# A minibinder for ecotin-like protein 4

The starting design was a 65-residue minibinder, with one helix and four strands, directed at ecotin-like protein 4 of Trypanosoma brucei brucei.

Target: MFGSRKASRRRSYRSRSTMGSRVDIDFCKFEEPPSPREGERRCLFVLDPLEHYVESKDRMVELLPGRVETVDGVNTYYINGCTTEEKFPGLDYTCYRVDLRDTYRSRCAVPPEATPEEKFISHRHRKLIPYNSRKPVVVYLPEDAQLHYRIWTGGQEVVAKKAEE

Starting design: MEEAVELLREVLEDGAEPRRALRDPDTGSTMYELEYRFRGRLYHIILRIDPSGRVIEAFIFRLSR

In silico complex, binder last:
């Protein structure tokens, strides 16, 4: 299938002489994280680039691994687990590994008229990571899980008042 | 590692169409994201190219299919 794309490269690619002039091993940091283990999968995403000071001072990323569960609307549901950092030899960025345990439910009685619904339940571990658009975010998680994430923005900086003494 | 260089050269010569191109507002470098098949295997590739046109980083992830 990609043989047809080779025929089209002459215009779009060759017209950029500076781009195609070289590939340098010293500039090409080829870093491949390990393949996922059995029963595990690897997710990745890349964040939109923002100005450096905005990324470093005003943003964080929350990782929200979890599962879709059928819930009753009466009980509280939660998943214990954690997301830990892993550094692999030869990589200059941090990867993440997710451990999810069984979903727990509180013990409220459920009336017969309750209508079940599906909801995404993320693990209880509050995992915030830096916003860094220059590296991929790589996460290993159980094959039956989903990875959600959201961007946090900082609030206004406020000076704390001194205690009187 | 030598296969990584051959893969990147082929991607650049083919002029593969990226799925996304994202410009860094501070440096002017552009990140290109694409999938590319090479020697029967599918790869997810992320390239960062500086304003002078040099590839300064490449992240290559083999996909299971």
């Amino acid at each position: 299938m990609f043989g047809s794309r080779k025929a089209s490269r002459r215009r779009s690619y060759r017209s950029r002489s500076t781009m195609g002039s070289r590939v340098d091993i010293d500039f090409c940091k080829f870093e491949e994280p390990p393949s996922p283990r059995e029963g595990e999968r690897r997710c990745l995403f890349v964040l939109d680039p923002l100005e450096h000071y905005v990324e470093s001072k005003d943003r964080m990323v929350e990782l929200l691994p979890g599962r879709v569960e059928t819930v009753d609307g009466v009980n509280t549901y939660y998943i214990n687990g954690c997301t830990t950092e892993e550094k692999f030899p030869g990589l200059d960025y941090t990867c993440y590994r997710v451990d999810l345990r069984d979903t727990y439910r509180s013990r409220c009685a459920v009336p017969p008229e309750a209508t079940p619904e599906e909801k995404f339940i993320s693990h209880r571990h509050r995992k915030l990571i830096p916003y860094n658009s220059r590296k991929p975010v790589v996460v290993y998680l159980p094959e039956d899980a989903q990875l959600h994430y959201r961007i946090w923005t900082g609030g206004q900086e406020v000076v704390a008042k001194k205690a009187e003494e | 590692m030598e296969e990584a260089v051959e893969l990147l050269r082929e991607v650049l010569e083919d002029g593969a169409e990226p799925r996304r191109a994202l410009r860094d507002p501070d440096t002017g470098s552009t990140m290109y994201e694409l999938e590319y098949r090479f020697r029967g295997r599918l790869y997810h590739i992320i390239l960062r190219i500086d304003p002078s046109g040099r590839v300064i980083e490449a992240f290559i992830f083999r996909l299971s299919r």

All structures, and all gains or losses in binding, were computed rather than measured. Residues below belong to the binder unless assigned to the target.

The helix rested against target Ile25 and Phe30. The first strand and its following loop ran along target Val46 to His52, with salt bridges from Arg20 to target Asp48 and from Asp24 to target Arg134. On the fourth strand, Phe59 and Phe61 covered a largely hydrophobic surface around target Pro136.

## Arginine in place of Asp14, leucine in place of Ile60

Asp14, on the helix, had no lasting partner, while Ile60, on the fourth strand, touched target Phe30. The double mutant was predicted to bind slightly more tightly than the starting design and became the current lead.

Arg14 also lacked a steady contact. Leu60 lay against target Glu32 and formed a backbone hydrogen bond with target Glu31. Better strand pairing may have helped, although neither mutation was tested alone.

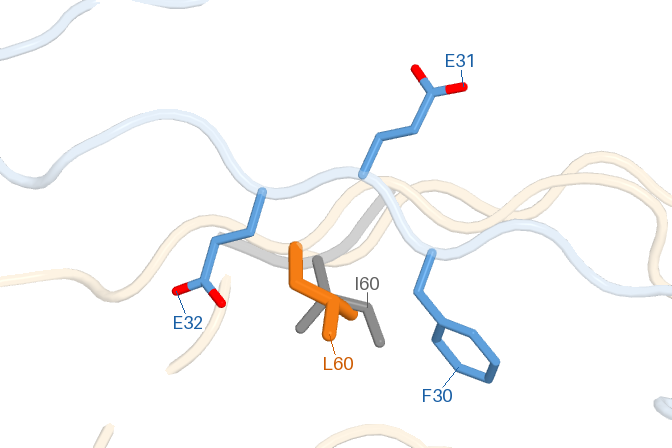
Leucine (orange) in place of Ile60 (gray), with target Phe30, Glu31 and Glu32 (blue). Here and below, any dashes link polar atoms that lie close in one sampled model; the text follows the consensus of the predictions, so the two can differ.

## Serine in place of Asp26, valine in place of Ile49

Loop residue Asp26 hydrogen-bonded to the backbone of target His52, close to the like-charged target Glu51. Ile49, on the third strand, touched target Val23. With these mutations, predicted binding was essentially unaffected, and the lead was retained.

Ser26 kept the backbone bond and added one to target Glu51, while Val49 met target Met19 and Gly20. Loss of the Asp24 salt bridge may have offset any relief from repulsion.

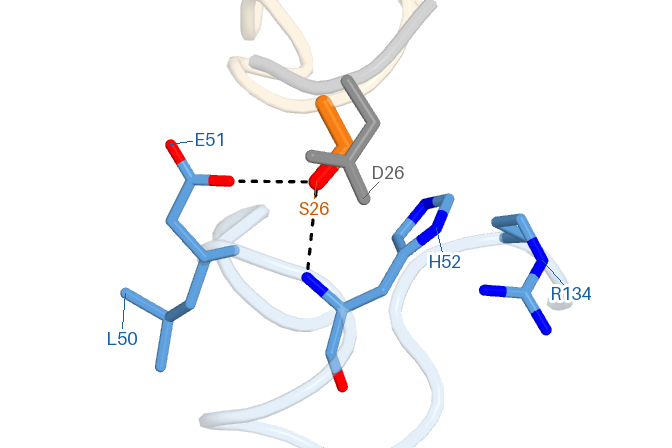
Serine in place of Asp26, with target Glu51, His52 and Arg134.

## Valine in place of Ala16, tyrosine in place of Asp26

Ala16, in a loop, grazed target Met19, and Asp26 contacted target Glu51 and His52. In the model, this mutant seemed to bind less strongly than the current lead, and it was dropped.

Val16 made only marginal contact. Tyr26 lay against target Leu50 and Glu51 without the backbone bond, and Pro25 lost its contacts, suggesting that the ring displaced the loop.

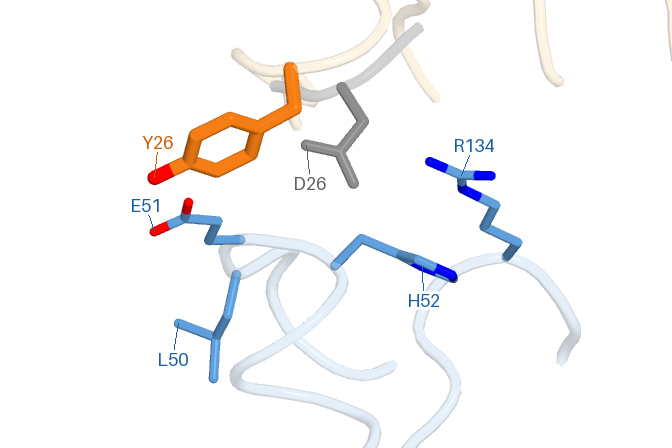
Tyrosine in place of Asp26, with target Leu50, Glu51 and His52.

## Phenylalanine in place of Pro25, tyrosine in place of Arg62

Pro25 rested on target Pro49, Leu50 and Glu51, while the backbone of Arg62, on the fourth strand, hydrogen-bonded to target Arg42. Of the current lead and this mutant, the lead was by far the better predicted binder.

The mutant could not be placed reliably on the target, so contacts offered no explanation. Losing proline's rigidity may have unsettled the loop, but either mutation could have been responsible.

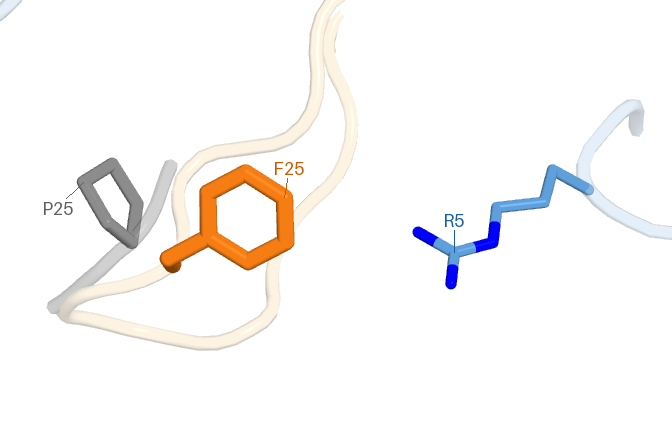
Phenylalanine in place of Pro25, with target Arg5 and the earlier binder superposed on the new pose.

## Tryptophan in place of Tyr43

Tyr43, on the third strand, made no persistent contact with the target. The mutant's predicted binding far surpassed that of the current lead, and the mutation was carried forward.

Trp43 settled against target Glu32, as did Arg62. The larger indole probably reached a surface that tyrosine could not cover.

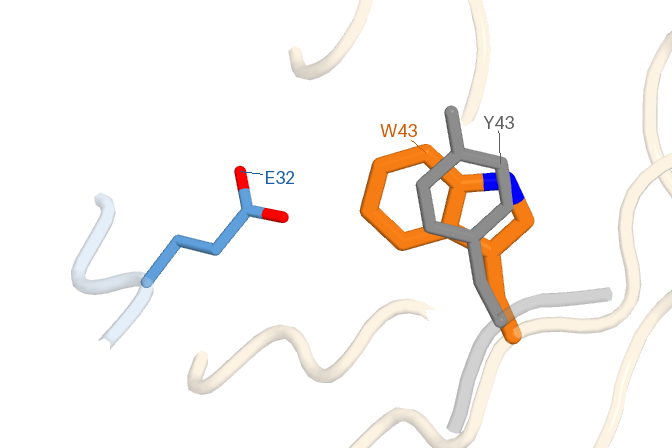
Tryptophan in place of Tyr43, with target Glu32.

## Tyrosine in place of Glu57

Glu57, on the fourth strand, formed a salt bridge with target Lys135 but lay near the acidic target Glu31 and Asp92. The resulting mutant was computed to be a far looser binder than the current lead and was discarded.

Tyr57 leaned on target Arg134, which lost its contacts with Asp26 and Met31. The bulky ring may have disrupted that network.

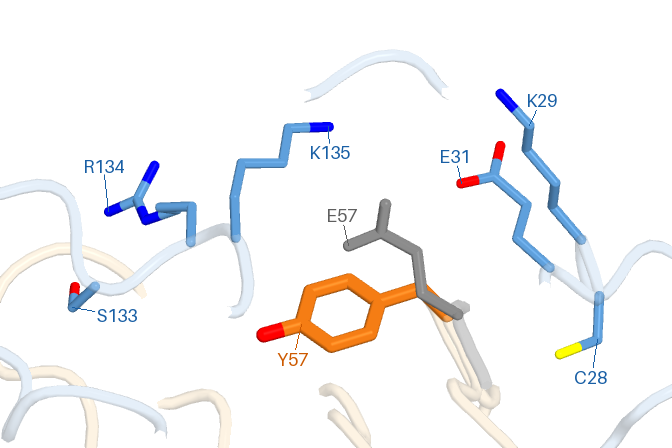
Tyrosine in place of Glu57, with target Glu31, Arg134 and Lys135.

## Arginine in place of Val5, valine in place of Leu8

Both helix residues touched target Phe30, and Leu8 also reached target Ile25. With these mutations, the predicted interaction was more favourable, and the mutant became the current lead.

Val8 stayed on target Phe30. Arg5 contacted both target residues and hydrogen-bonded to the backbone of target Ile25. Arginine's nonpolar stem and polar tip plausibly suited a hydrophobic patch edged by exposed backbone, although its contribution was not isolated.

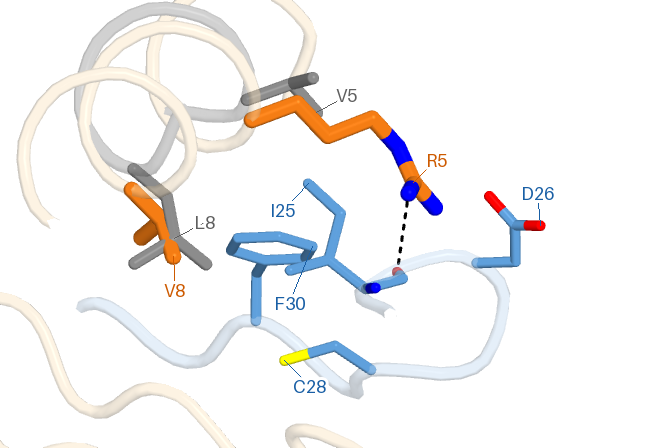
Arginine in place of Val5 and valine in place of Leu8, with target Ile25 and Phe30.

## Lysine in place of Leu60, glutamate in place of Phe61

Leu60 engaged target Glu31 and Glu32, while Phe61 nestled among target Pro33, Arg42, Leu44, Pro136 and Val138. The mutant appeared in the calculations to bind far less strongly than the current lead and was set aside.

No dependable arrangement of the complex emerged. Putting a charge into a mostly hydrophobic pocket was a likely cause, though the lysine may have contributed.

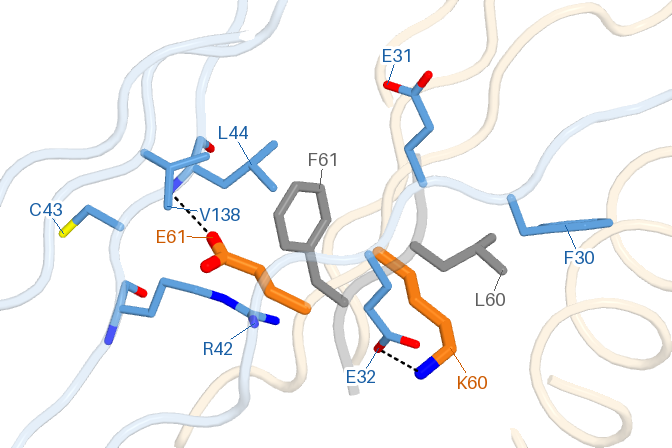
Lysine in place of Leu60 and glutamate in place of Phe61, with target Glu32, Leu44 and Val138.

## Tryptophan in place of Leu22, leucine in place of Phe61

Leu22, on the first strand, touched target Pro49, and Phe61 occupied its pocket. Between this mutant and the current lead, the prediction strongly favoured the lead.

Trp22 added contact with target Val46, but Leu61 fell short of target Pro136 and Val138, and the binder shifted. Leucine may have underfilled the pocket, or tryptophan may have crowded its neighbours.

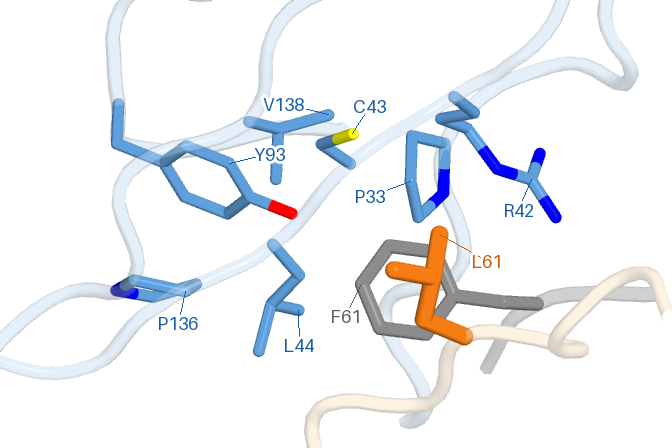
Leucine in place of Phe61, with target Pro33, Leu44, Pro136 and Val138.

## Aspartate in place of Leu12, tyrosine in place of Ala16

Leu12, on the helix, lay against target Met19 and Val23, and Ala16 brushed the same methionine. Predicted binding resembled that of the current lead, which was kept.

Asp12 formed salt bridges with target Arg14 and Arg16, and Tyr16 paired with the backbone of target Arg14. Arg5, however, left target Ile25. The helix apparently traded one set of contacts for another of similar worth.

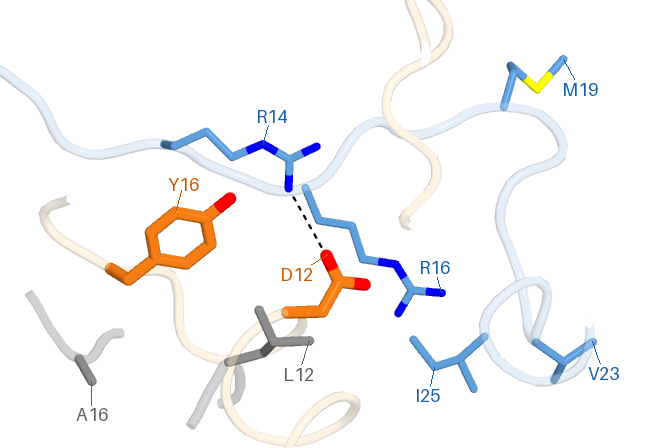
Aspartate in place of Leu12 and tyrosine in place of Ala16, with target Arg14, Arg16 and Met19.

## Arginine in place of Met31

Met31, on the second strand, touched target Val46 and Arg134. This mutation gave a far looser predicted binder than the current lead and was not retained.

Arg31 hydrogen-bonded to the backbone of target Ser133, but left target Val46 and brought a positive charge beside target Arg134. Repulsion and lost hydrophobic contact probably outweighed the new bond.

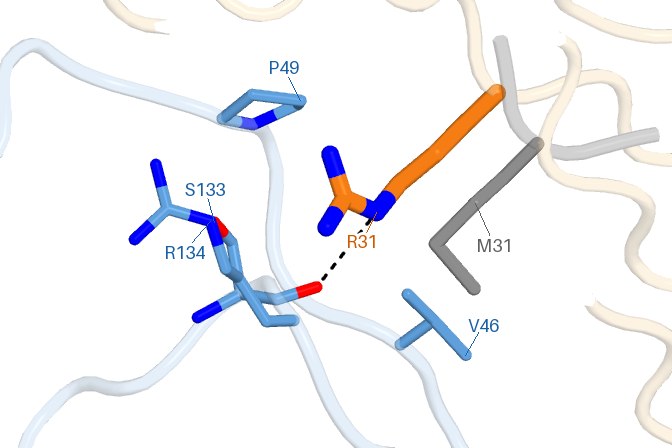
Arginine in place of Met31, with target Val46, Ser133 and Arg134.

## Threonine in place of Asp26, tyrosine in place of Phe61

Asp26 contacted target Glu51 and His52 and formed a salt bridge with target Arg134, while Phe61 filled its pocket. With these mutations, the computed interaction was strongly disfavoured, and the current lead stood.

Thr26 bonded much as the tolerated serine had, pointing to Tyr61 as the likelier cause. That tyrosine hydrogen-bonded to the backbone of target Arg42 but lost target Pro33, Pro136 and Val138, and the binder moved. Satisfying the hydroxyl may have drawn the ring out of position.

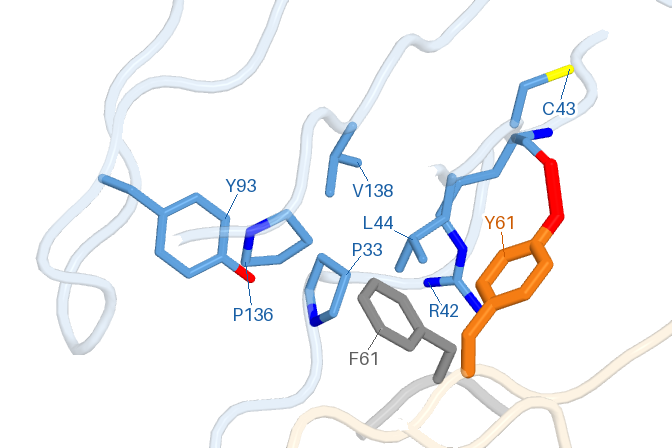
Tyrosine in place of Phe61, with target Pro33, Arg42, Pro136 and Val138.

## Threonine in place of Glu57

Glu57 still paired with target Lys135 near target Glu31 and Asp92. Neither this mutant nor the current lead was clearly the better predicted binder, so the lead remained.

Thr57 touched target Glu31, giving up both the salt bridge and the repulsion. The bridge thus seemed dispensable, suggesting that tyrosine's earlier penalty came from bulk.

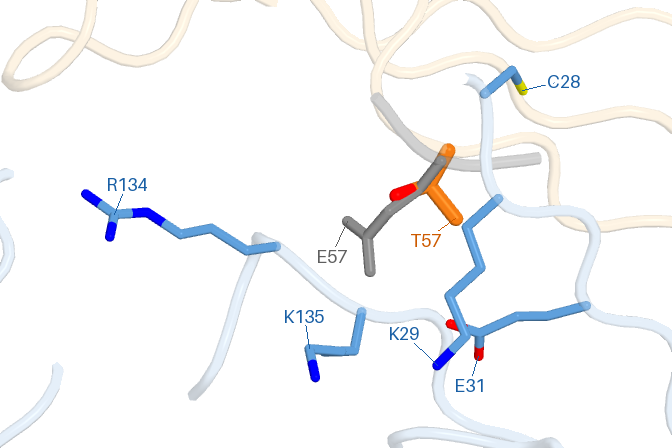
Threonine in place of Glu57, with target Glu31, Arg134 and Lys135.

## Lysine in place of Arg62

Arg62 lay against target Glu32 in a salt bridge, and its backbone bonded to target Arg42. Modelled binding roughly matched that of the current lead, and arginine was kept.

Lys62 preserved both polar interactions, so either positive side chain appeared sufficient.

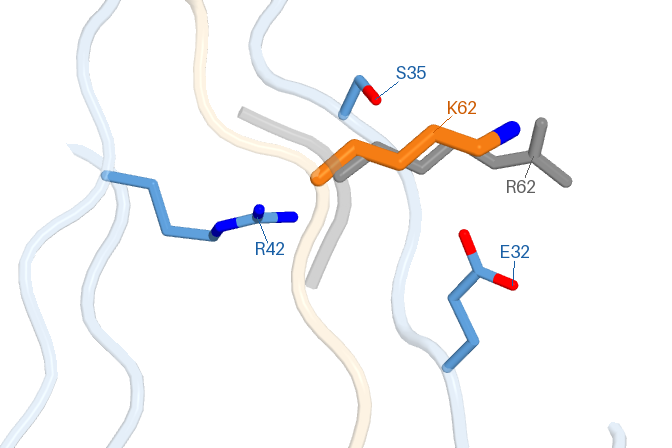
Lysine in place of Arg62, with target Glu32, Ser35 and Arg42.

## What the target wanted from a binder

The best design carried Arg5, Val8, Arg14, Trp43 and Leu60, and was predicted to bind far better than the starting design, through a confidently modelled interface.

Final design: MEEARELVREVLERGAEPRRALRDPDTGSTMYELEYRFRGRLWHIILRIDPSGRVIEAFLFRLSR

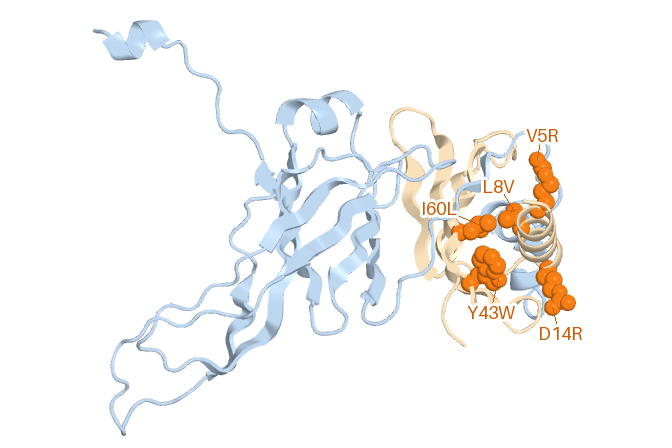
The final complex, with the target pale blue, the binder pale orange and the mutated side chains as orange spheres.

The predictions favoured a fourth strand paired, through Ile56, Ala58 and Leu60, with the backbone of target Lys29 and Glu31. Around it they preferred phenylalanine in the pocket at position 61 and tryptophan at 43 against target Glu32, with either arginine or lysine at 62. On the helix, Arg5 and Val8 together suited the patch at target Ile25 and Phe30. Elsewhere, the favoured designs had nonpolar methionine at 31, proline at 25 and a small hydrogen-bonding residue at 26.

The predictions argued against positive charge at 31 and a bulky ring at 57, both beside target Arg134. Every mutant that replaced Phe61 or put an aromatic ring at 25 or 26 also fared worse, although each carried a second mutation. New hydrogen bonds did not appear to compensate for abandoning the hydrophobic contacts of Met31 or Phe61.